The target was the ribosomal processing cysteine protease Prp from Bacillota.

Target sequence: MTKITILRNSNDSIVEYEIKGHTDYDVFGKDILCASISILSQTALISLNEVCGIKRSNISYSIDDKKGYLKVSLPHGLPKAQREKADVVLETMLVGLRGLADIYPDYITLKYGEV

Starting minibinder sequence: HHNNLDEDVLKAFATMLYAVAYLLLQWLGDPGGKDGKELKDIEKSMEKKDYRKAAKRAARLAKRLARKLRKKGKISDKTAKRFEKNLDAIEKML

A model of the two together, with the target as the first chain:
Amino acid sequence: MTKITILRNSNDSIVEYEIKGHTDYDVFGKDILCASISILSQTALISLNEVCGIKRSNISYSIDDKKGYLKVSLPHGLPKAQREKADVVLETMLVGLRGLADIYPDYITLKYGEV
Amino acid sequence: HHNNLDEDVLKAFATMLYAVAYLLLQWLGDPGGKDGKELKDIEKSMEKKDYRKAAKRAARLAKRLARKLRKKGKISDKTAKRFEKNLDAIEKML
């Protein structure tokens, strides 16, 4: 099972996401559900720097491919332009993750919190 | 031999693959080219509920975009190979 946690700030913006564990939907190397989550979440991480212009040093992230772990946190006080672009990137990621979780609830849990 | 994936499953994969292709295209920075037109055509296929077609096209577009990003040095060889392997596996299931 993969556990996905989305944290929002008081302005309802996503400021952190965490992907934890493998789906165990299929054997390792053939798990298209695990591959889909990995592609989407890692593409979002790269986009925060390359599309939104947030300096890599200001993006806190931890990754452990063997454990199926990724955690990404954004700094407080992002300039408005960067915040707006990050909202598009992260909400786009969330649309994809929610779609998978809705179809595969036995393999993916998606939960929300506030900072 | 018949690919009998549920419409809801096909919709979920089409939506996810569209999101991946969208993000890669924004990163590549060529929205007005053939890749941008392809992304718009994929969106139209989803609006028509042709989710299998949309998912297959989105997977192929995402692979092409990952290769372009690799060639431009925007992603590492390791990252590009991981993306292409995962996208190829997903496409073969469709």
């Amino acid at each position: 099972m993969t556990k996905i946690t989305i944290l929002r700030n008081s302005n309802d913006s996503i400021v952190e996401y965490e992907i934890k564990g493998h789906t165990d939907y299929d054997v390792f190397g053939k798990d298209i559900l695990c591959a889909s989550i990995s592609i989407l979440s890692q593409t979002a991480l790269i986009s925060l720097n390359e599309v939104c212009g947030i300096k890599r040093s200001n993006i806190s992230y931890s990754i452990d491919d063997k454990k199926g772990y990724l955690k990404v946190s954004l700094p407080h006080g992002l300039p408005k332009a960067q915040r707006e672009k990050a909202d598009v990137v992260l909400e786009t990621m969330l649309v994809g993750l929610r779609g998978l979780a809705d179809i595969y609830p036995d393999y993916i849990t998606l939960k929300y919190g506030e900072v | 031999h018949h690919n009998n994936l549920d419409e809801d499953v096909l919709k979920a994969f089409a939506t996810m693959l569209y999101a991946v292709a969208y993000l890669l295209l924004q990163w590549l920075g060529d929205p007005g080219g053939k890749d941008g037109k392809e992304l718009k055509d994929i969106e139209k296929s989803m609006e028509k509920k042709d989710y299998r077609k949309a998912a297959k096209r989105a997977a192929r577009l995402a692979k092409r975009l990952a290769r372009k990003l690799r060639k431009k040095g925007k992603i590492s060889d390791k990252t590009a190979k991981r993306f292409e392997k995962n996208l190829d596996a997903i496409e073969k299931m469709l």

All structures, and all judgments of whether a mutation altered binding, were computed rather than measured.

## Mutant 1: A12Q and R82Q

Together, A12Q and R82Q pushed predicted binding downward. In the parent sequence, A12 on helix 1 grazed target G99, L100 and I103, while R82 on helix 4 hydrogen-bonded to target Q42. The mutant could not be placed reliably on the target. Crowding at position 12 or loss of the arginine's reach might have been responsible.

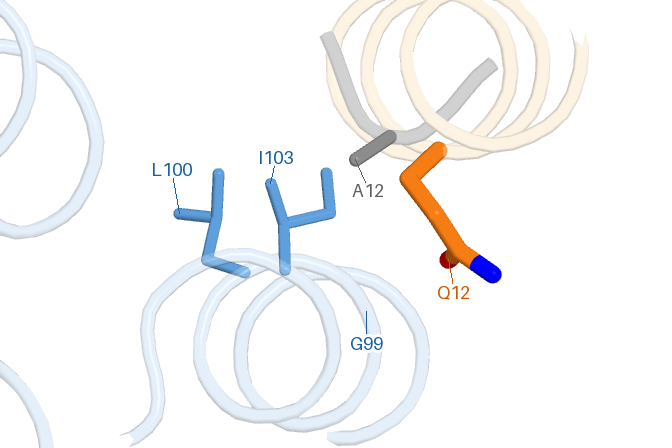
A12Q near target G99, L100 and I103, with the old side chain gray, the new one orange and target residues blue. These views use one predicted model apiece and draw its polar contacts as dashes; the description keeps to bonds found in a majority of the models.

## Mutant 2: A19L and I90L

A19L with I90L was predicted to weaken binding. Binder A19 had lightly touched target L40 and T92, and binder I90 had rested on target S36. No dependable binding mode emerged. Both replacements were hydrophobic, suggesting a problem of size or shape.

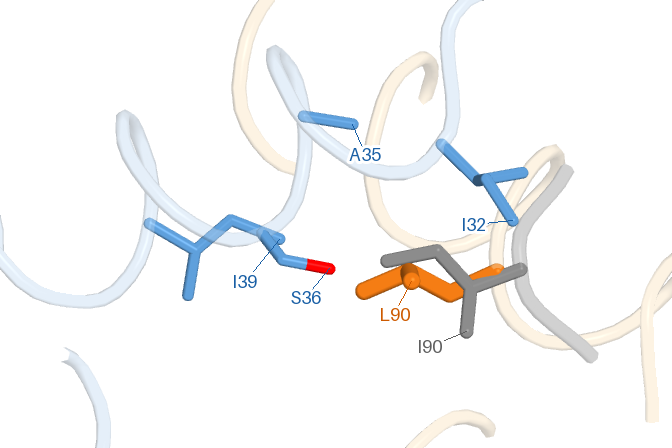
I90L beside target I32, A35, S36 and I39.

## Mutant 3: V20P

Following V20P, the complex showed roughly unchanged predicted binding, and the parent sequence was retained. The valine had contacted target I39 and L40; proline contacted I39 and T43. Binder M16 picked up target L40, F83 met T43, and W27 hydrogen-bonded to E50, while Q26 lost V51. These gains may have offset proline's usual cost within a helix.

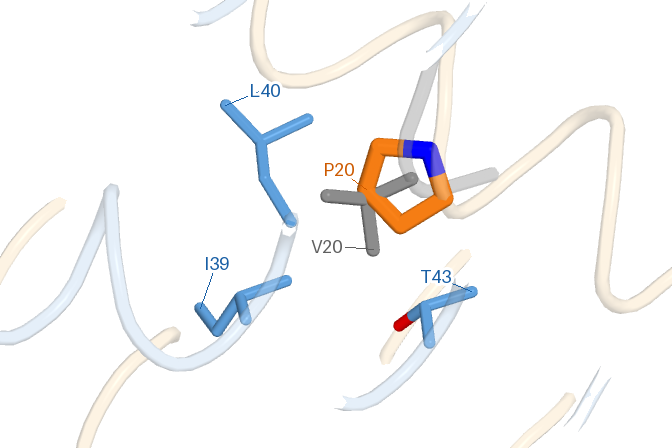
V20P beside target I39, L40 and T43.

## Mutant 4: F13Q

The modelled interface for F13Q was far worse than that of the parent sequence. The phenylalanine on helix 1 had nestled against target I32, L100 and Y104, and with glutamine the binder's placement became uncertain. A flexible, polar side chain was probably a poor substitute for a ring in this hydrophobic patch.

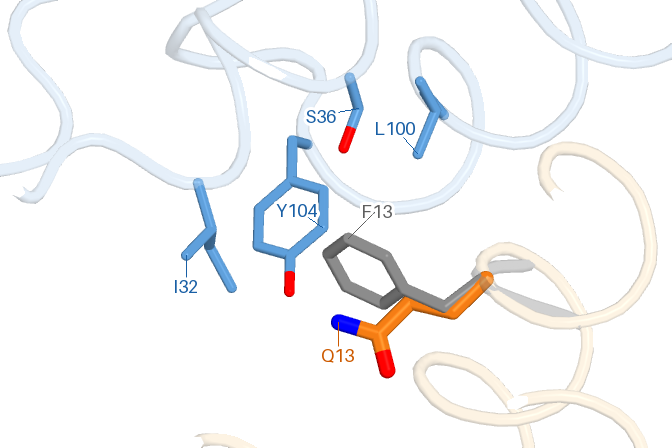
F13Q, superimposed on the parent pose, with target I32, S36, L100 and Y104.

## Mutant 5: F83Y

F83Y was a predicted improvement and became the parent sequence. The phenylalanine on helix 4 had only skimmed target I39, Q42, T43 and I46. Tyrosine packed against I39 and hydrogen-bonded to T43, so the added hydroxyl appeared to anchor a previously loose ring.

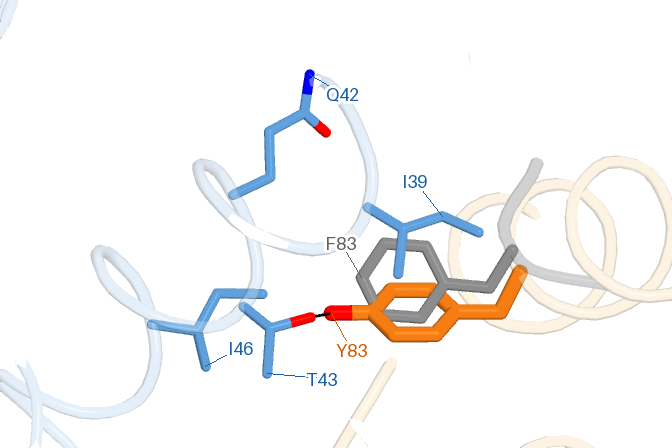
F83Y beside target I39, Q42, T43 and I46.

## Mutant 6: Y22H and Y83A

Against the parent sequence, Y22H with Y83A lost heavily on predicted binding, and no reliable complex was obtained. Binder Y22 had been marginal, brushing target V88 and T92. Alanine at 83 removed both the ring that met target I39 and the hydroxyl that bonded to T43, making it the likelier, though unisolated, cause.

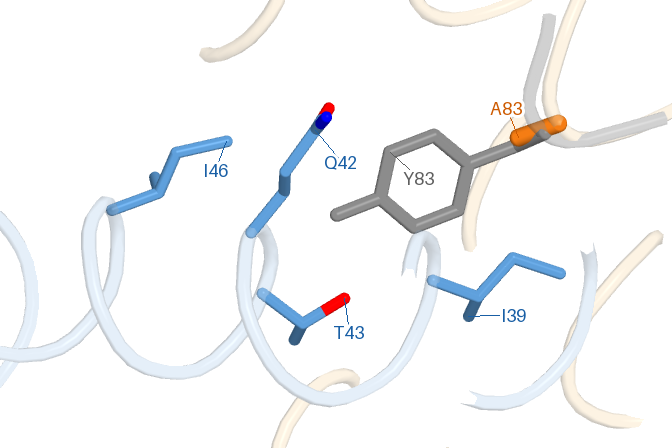
Y83A, superimposed on the parent pose, with target I39, Q42, T43 and I46.

## Mutant 7: T15D and A19L

T15D and A19L drove predicted binding sharply downward. Binder T15 had grazed target V95, and A19 had grazed target L40 and T92. The mutant lacked a convincing pose, as had the earlier one containing A19L. Leucine may have been too bulky, and aspartate would have put a charge beside a hydrophobic valine.

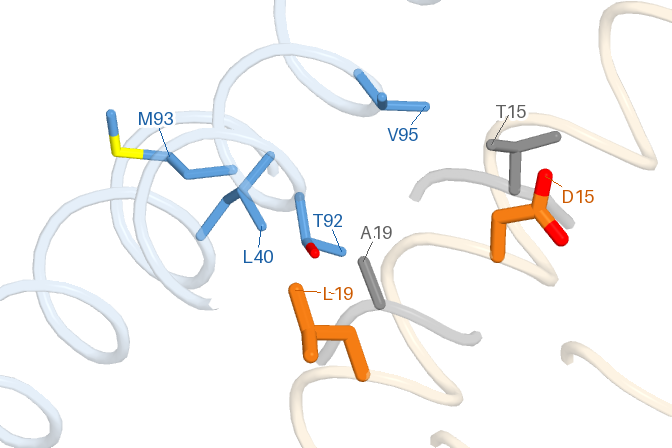
A19L and T15D near target L40, T92, M93 and V95.

## Mutant 8: D8N and W27M

D8N with W27M was predicted to strengthen binding greatly, and both were carried forward. On helix 1, D8 had leaned on target I103, which asparagine scarcely reached. Methionine at 27 kept the tryptophan's contacts with target I46, E50 and V51 and added T43 and S47. Binder loop residues K74 and I75 gained target E50 and I46, respectively, and Y83 bonded to the backbone of target I39. A flexible methionine may have let the binder settle closer, although removing the charge at position 8 could also have contributed.

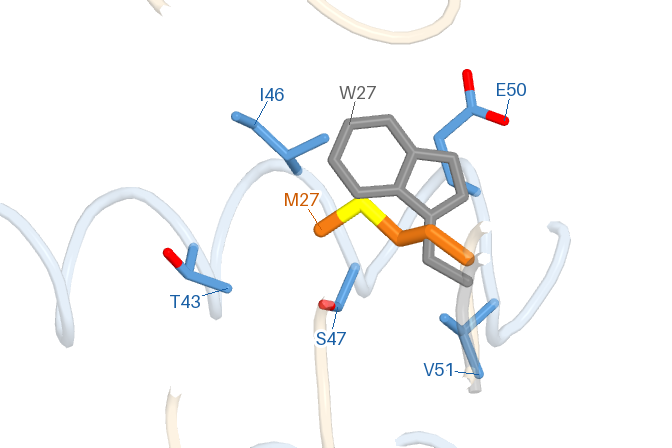
W27M among target T43, I46, S47, E50 and V51.

## Mutant 9: L5V and A19V

Following L5V and A19V, the complex showed impaired predicted binding. Binder position 5, in a loop, made no stable target contact with either residue. Valine at 19 pressed on target L40 and T92 more firmly than alanine had, but binder L23 lost target T92 and I90 lost I32. The branched side chain may have gained its contacts at the expense of others.

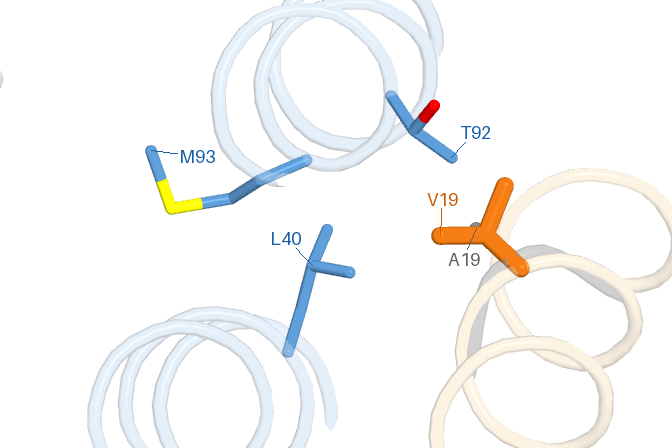
A19V beside target L40, T92 and M93.

## Mutant 10: F13N and Y83T

The modelled interface for F13N with Y83T was much poorer than the parent's, and its geometry was uncertain. Two binder rings were removed: F13 from target I32, L100 and Y104, and Y83 from target I39 and T43. Threonine retained a hydroxyl but was probably too short to reproduce the tyrosine's hydrogen bonds.

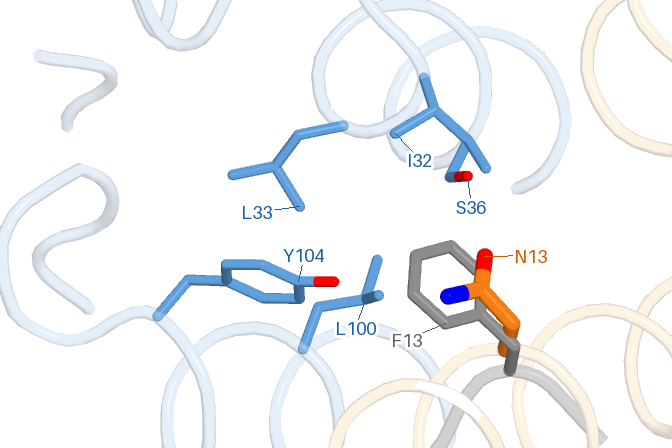
F13N near target I32, L33, S36, L100 and Y104.

## Mutant 11: L23V

L23V was a large predicted regression. The leucine on helix 1 had spanned target T43, V89 and T92, whereas valine reached only T43. Binder Y83 also lost its bond to the target I39 backbone, although M16 gained contact with I39. Hydrophobicity alone seemed insufficient without leucine's length.

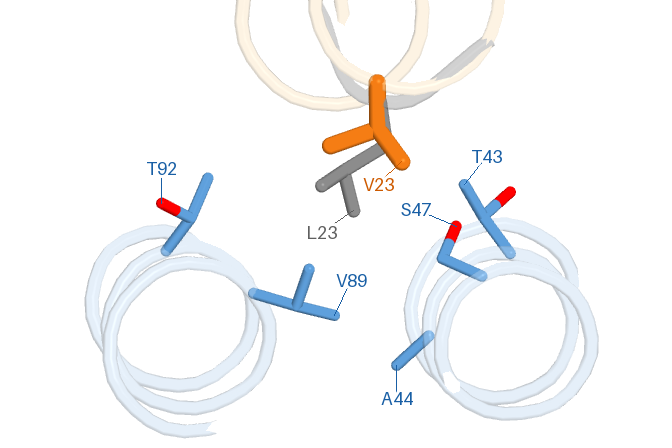
L23V near target T43, A44, S47, V89 and T92.

## Mutant 12: F13M and L23E

Against the parent sequence, F13M with L23E lost by a wide margin on predicted binding, yielding no trustworthy pose. Methionine replaced the ring facing target I32, L100 and Y104, and glutamate replaced the leucine facing target T43, V89 and T92. Burying a carboxylate there was probably costly, but the two effects were not separated.

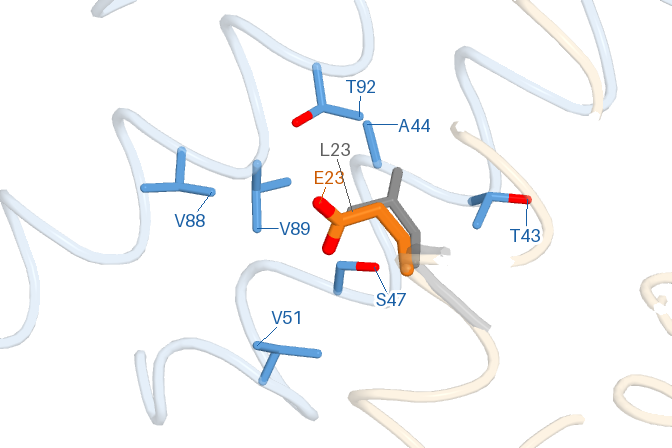
L23E, superimposed on the parent pose, with target T43, A44, S47, V89 and T92.

## Mutant 13: A19V and V20A

A19V and V20A moved predicted binding downward. Valine at 19 again engaged target L40 and T92, while alanine at 20 kept only a faint touch on target I39 and L40. Binder M27 lost target S47, and Y83 lost its packing and backbone bond with target I39. Shifting bulk one position along helix 1 apparently loosened the wider interface.

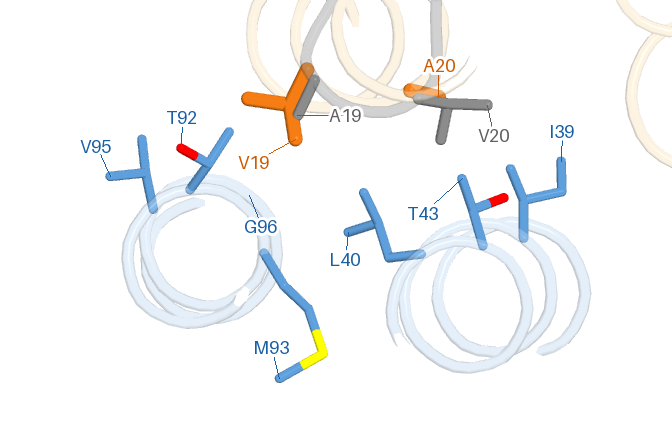
A19V and V20A near target I39, L40, T43 and T92.

## Mutant 14: F13Y and M93F

F13Y with M93F was predicted to strengthen binding, and this mutant became the parent sequence. Tyrosine preserved the phenylalanine's packing against target I32, L100 and Y104 and added a hydrogen bond to Y104. On binder helix 4, F93 contacted target I32, as methionine had. The new bond offered a plausible explanation, but neither mutation was tested alone.

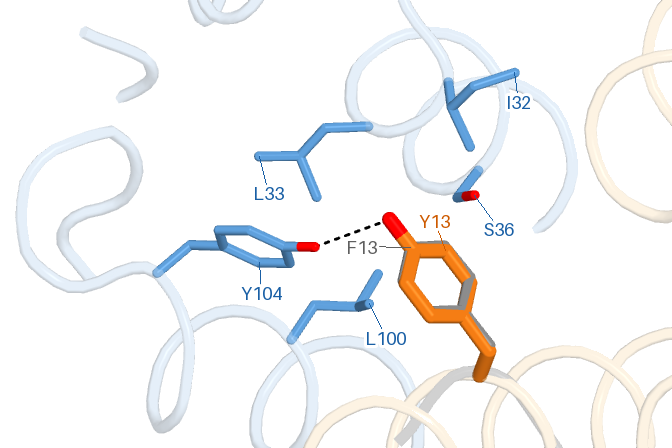
F13Y among target I32, L33, S36, L100 and Y104.

## Mutant 15: A19F and L87I

Following A19F and L87I, the complex showed severely impaired predicted binding. Binder A19 by then packed against target T92; phenylalanine added V95. On helix 4, isoleucine at 87 largely gave up the leucine's contact with target I39. Binder M16 gained target I39 and K74 formed a salt bridge with E50, but A12 lost I103, M16 lost L100, and L23 lost T92. The ring may have wedged helix 1 away from the target.

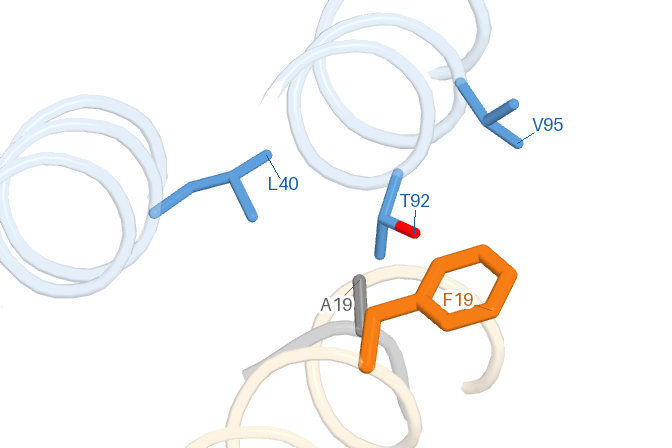
A19F beside target L40, T92 and V95.

## Mutant 16: V9T

The modelled interface for V9T was about equal to that of the parent sequence, which was kept. Threonine, similar in shape to valine, maintained the contact with target I103. Binder H2 gained target F28 and Y83 packed against target T43, with no evident net benefit.

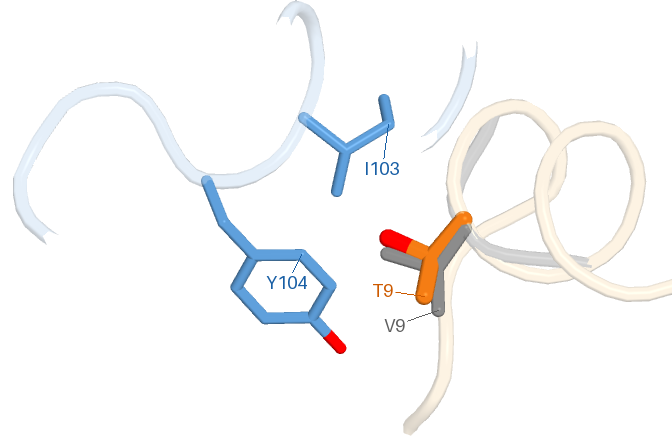
V9T beside target I103 and Y104.

## Mutant 17: M16N and I90N

M16N with I90N was a major predicted regression. Asparagine at 16 kept the methionine's contacts with target S36, L40 and L100 and bonded to the S36 backbone. Asparagine at 90 kept target I32 but lost S36. Binder A19 gained target L40, but K74, I75 and R82 lost their interactions with target E50, I46 and Q42, respectively. One new hydrogen bond probably could not repay the burial of polar amides on a largely hydrophobic surface.

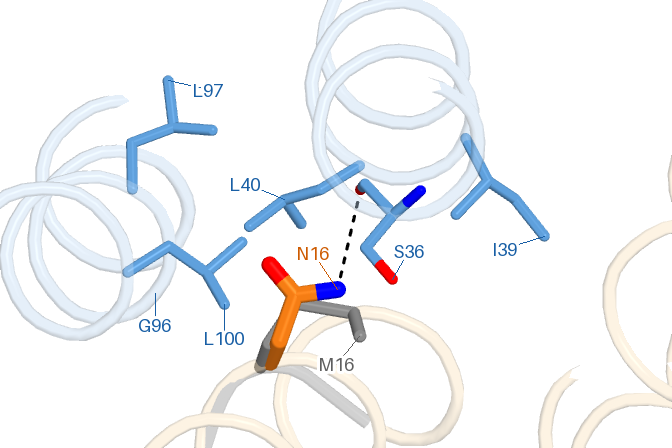
M16N near target S36, I39, L40 and L100.

## Final design and target preferences

The best design was mutant 14, which carried D8N, F13Y, W27M, F83Y and M93F. It had a confidently modelled interface and was predicted to bind far better than the starting sequence.

Final sequence: HHNNLDENVLKAYATMLYAVAYLLLQMLGDPGGKDGKELKDIEKSMEKKDYRKAAKRAARLAKRLARKLRKKGKISDKTAKRYEKNLDAIEKFL

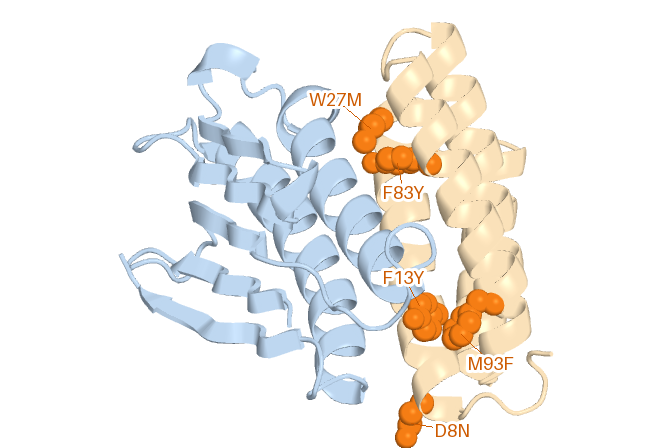
The final complex, with the target pale blue, the binder pale orange and the mutated side chains as orange spheres.

The predictions favored a mostly hydrophobic face on binder helices 1 and 4. They favored an aromatic ring at 13 against target I32, L100 and Y104, leucine at 23 reaching target V89 and T92, and tyrosine at 83 bonding to target I39 and T43. Methionine at 27, along target T43 to V51, and phenylalanine at 93, against target I32, each belonged to a favorable pair of mutations. Binder M16, V20, L87 and I90 supplied further nonpolar packing, with R82 bonding to target Q42. Position 9 tolerated threonine, and position 20 tolerated proline.

The predictions disfavored shortening L23, removing the rings at 13 or 83, and placing amides or charges in the hydrophobic center. Every mutant that enlarged A19 also fared worse, although each carried a second mutation. Hydrogen bonds appeared most useful when added to a ring that preserved the existing packing.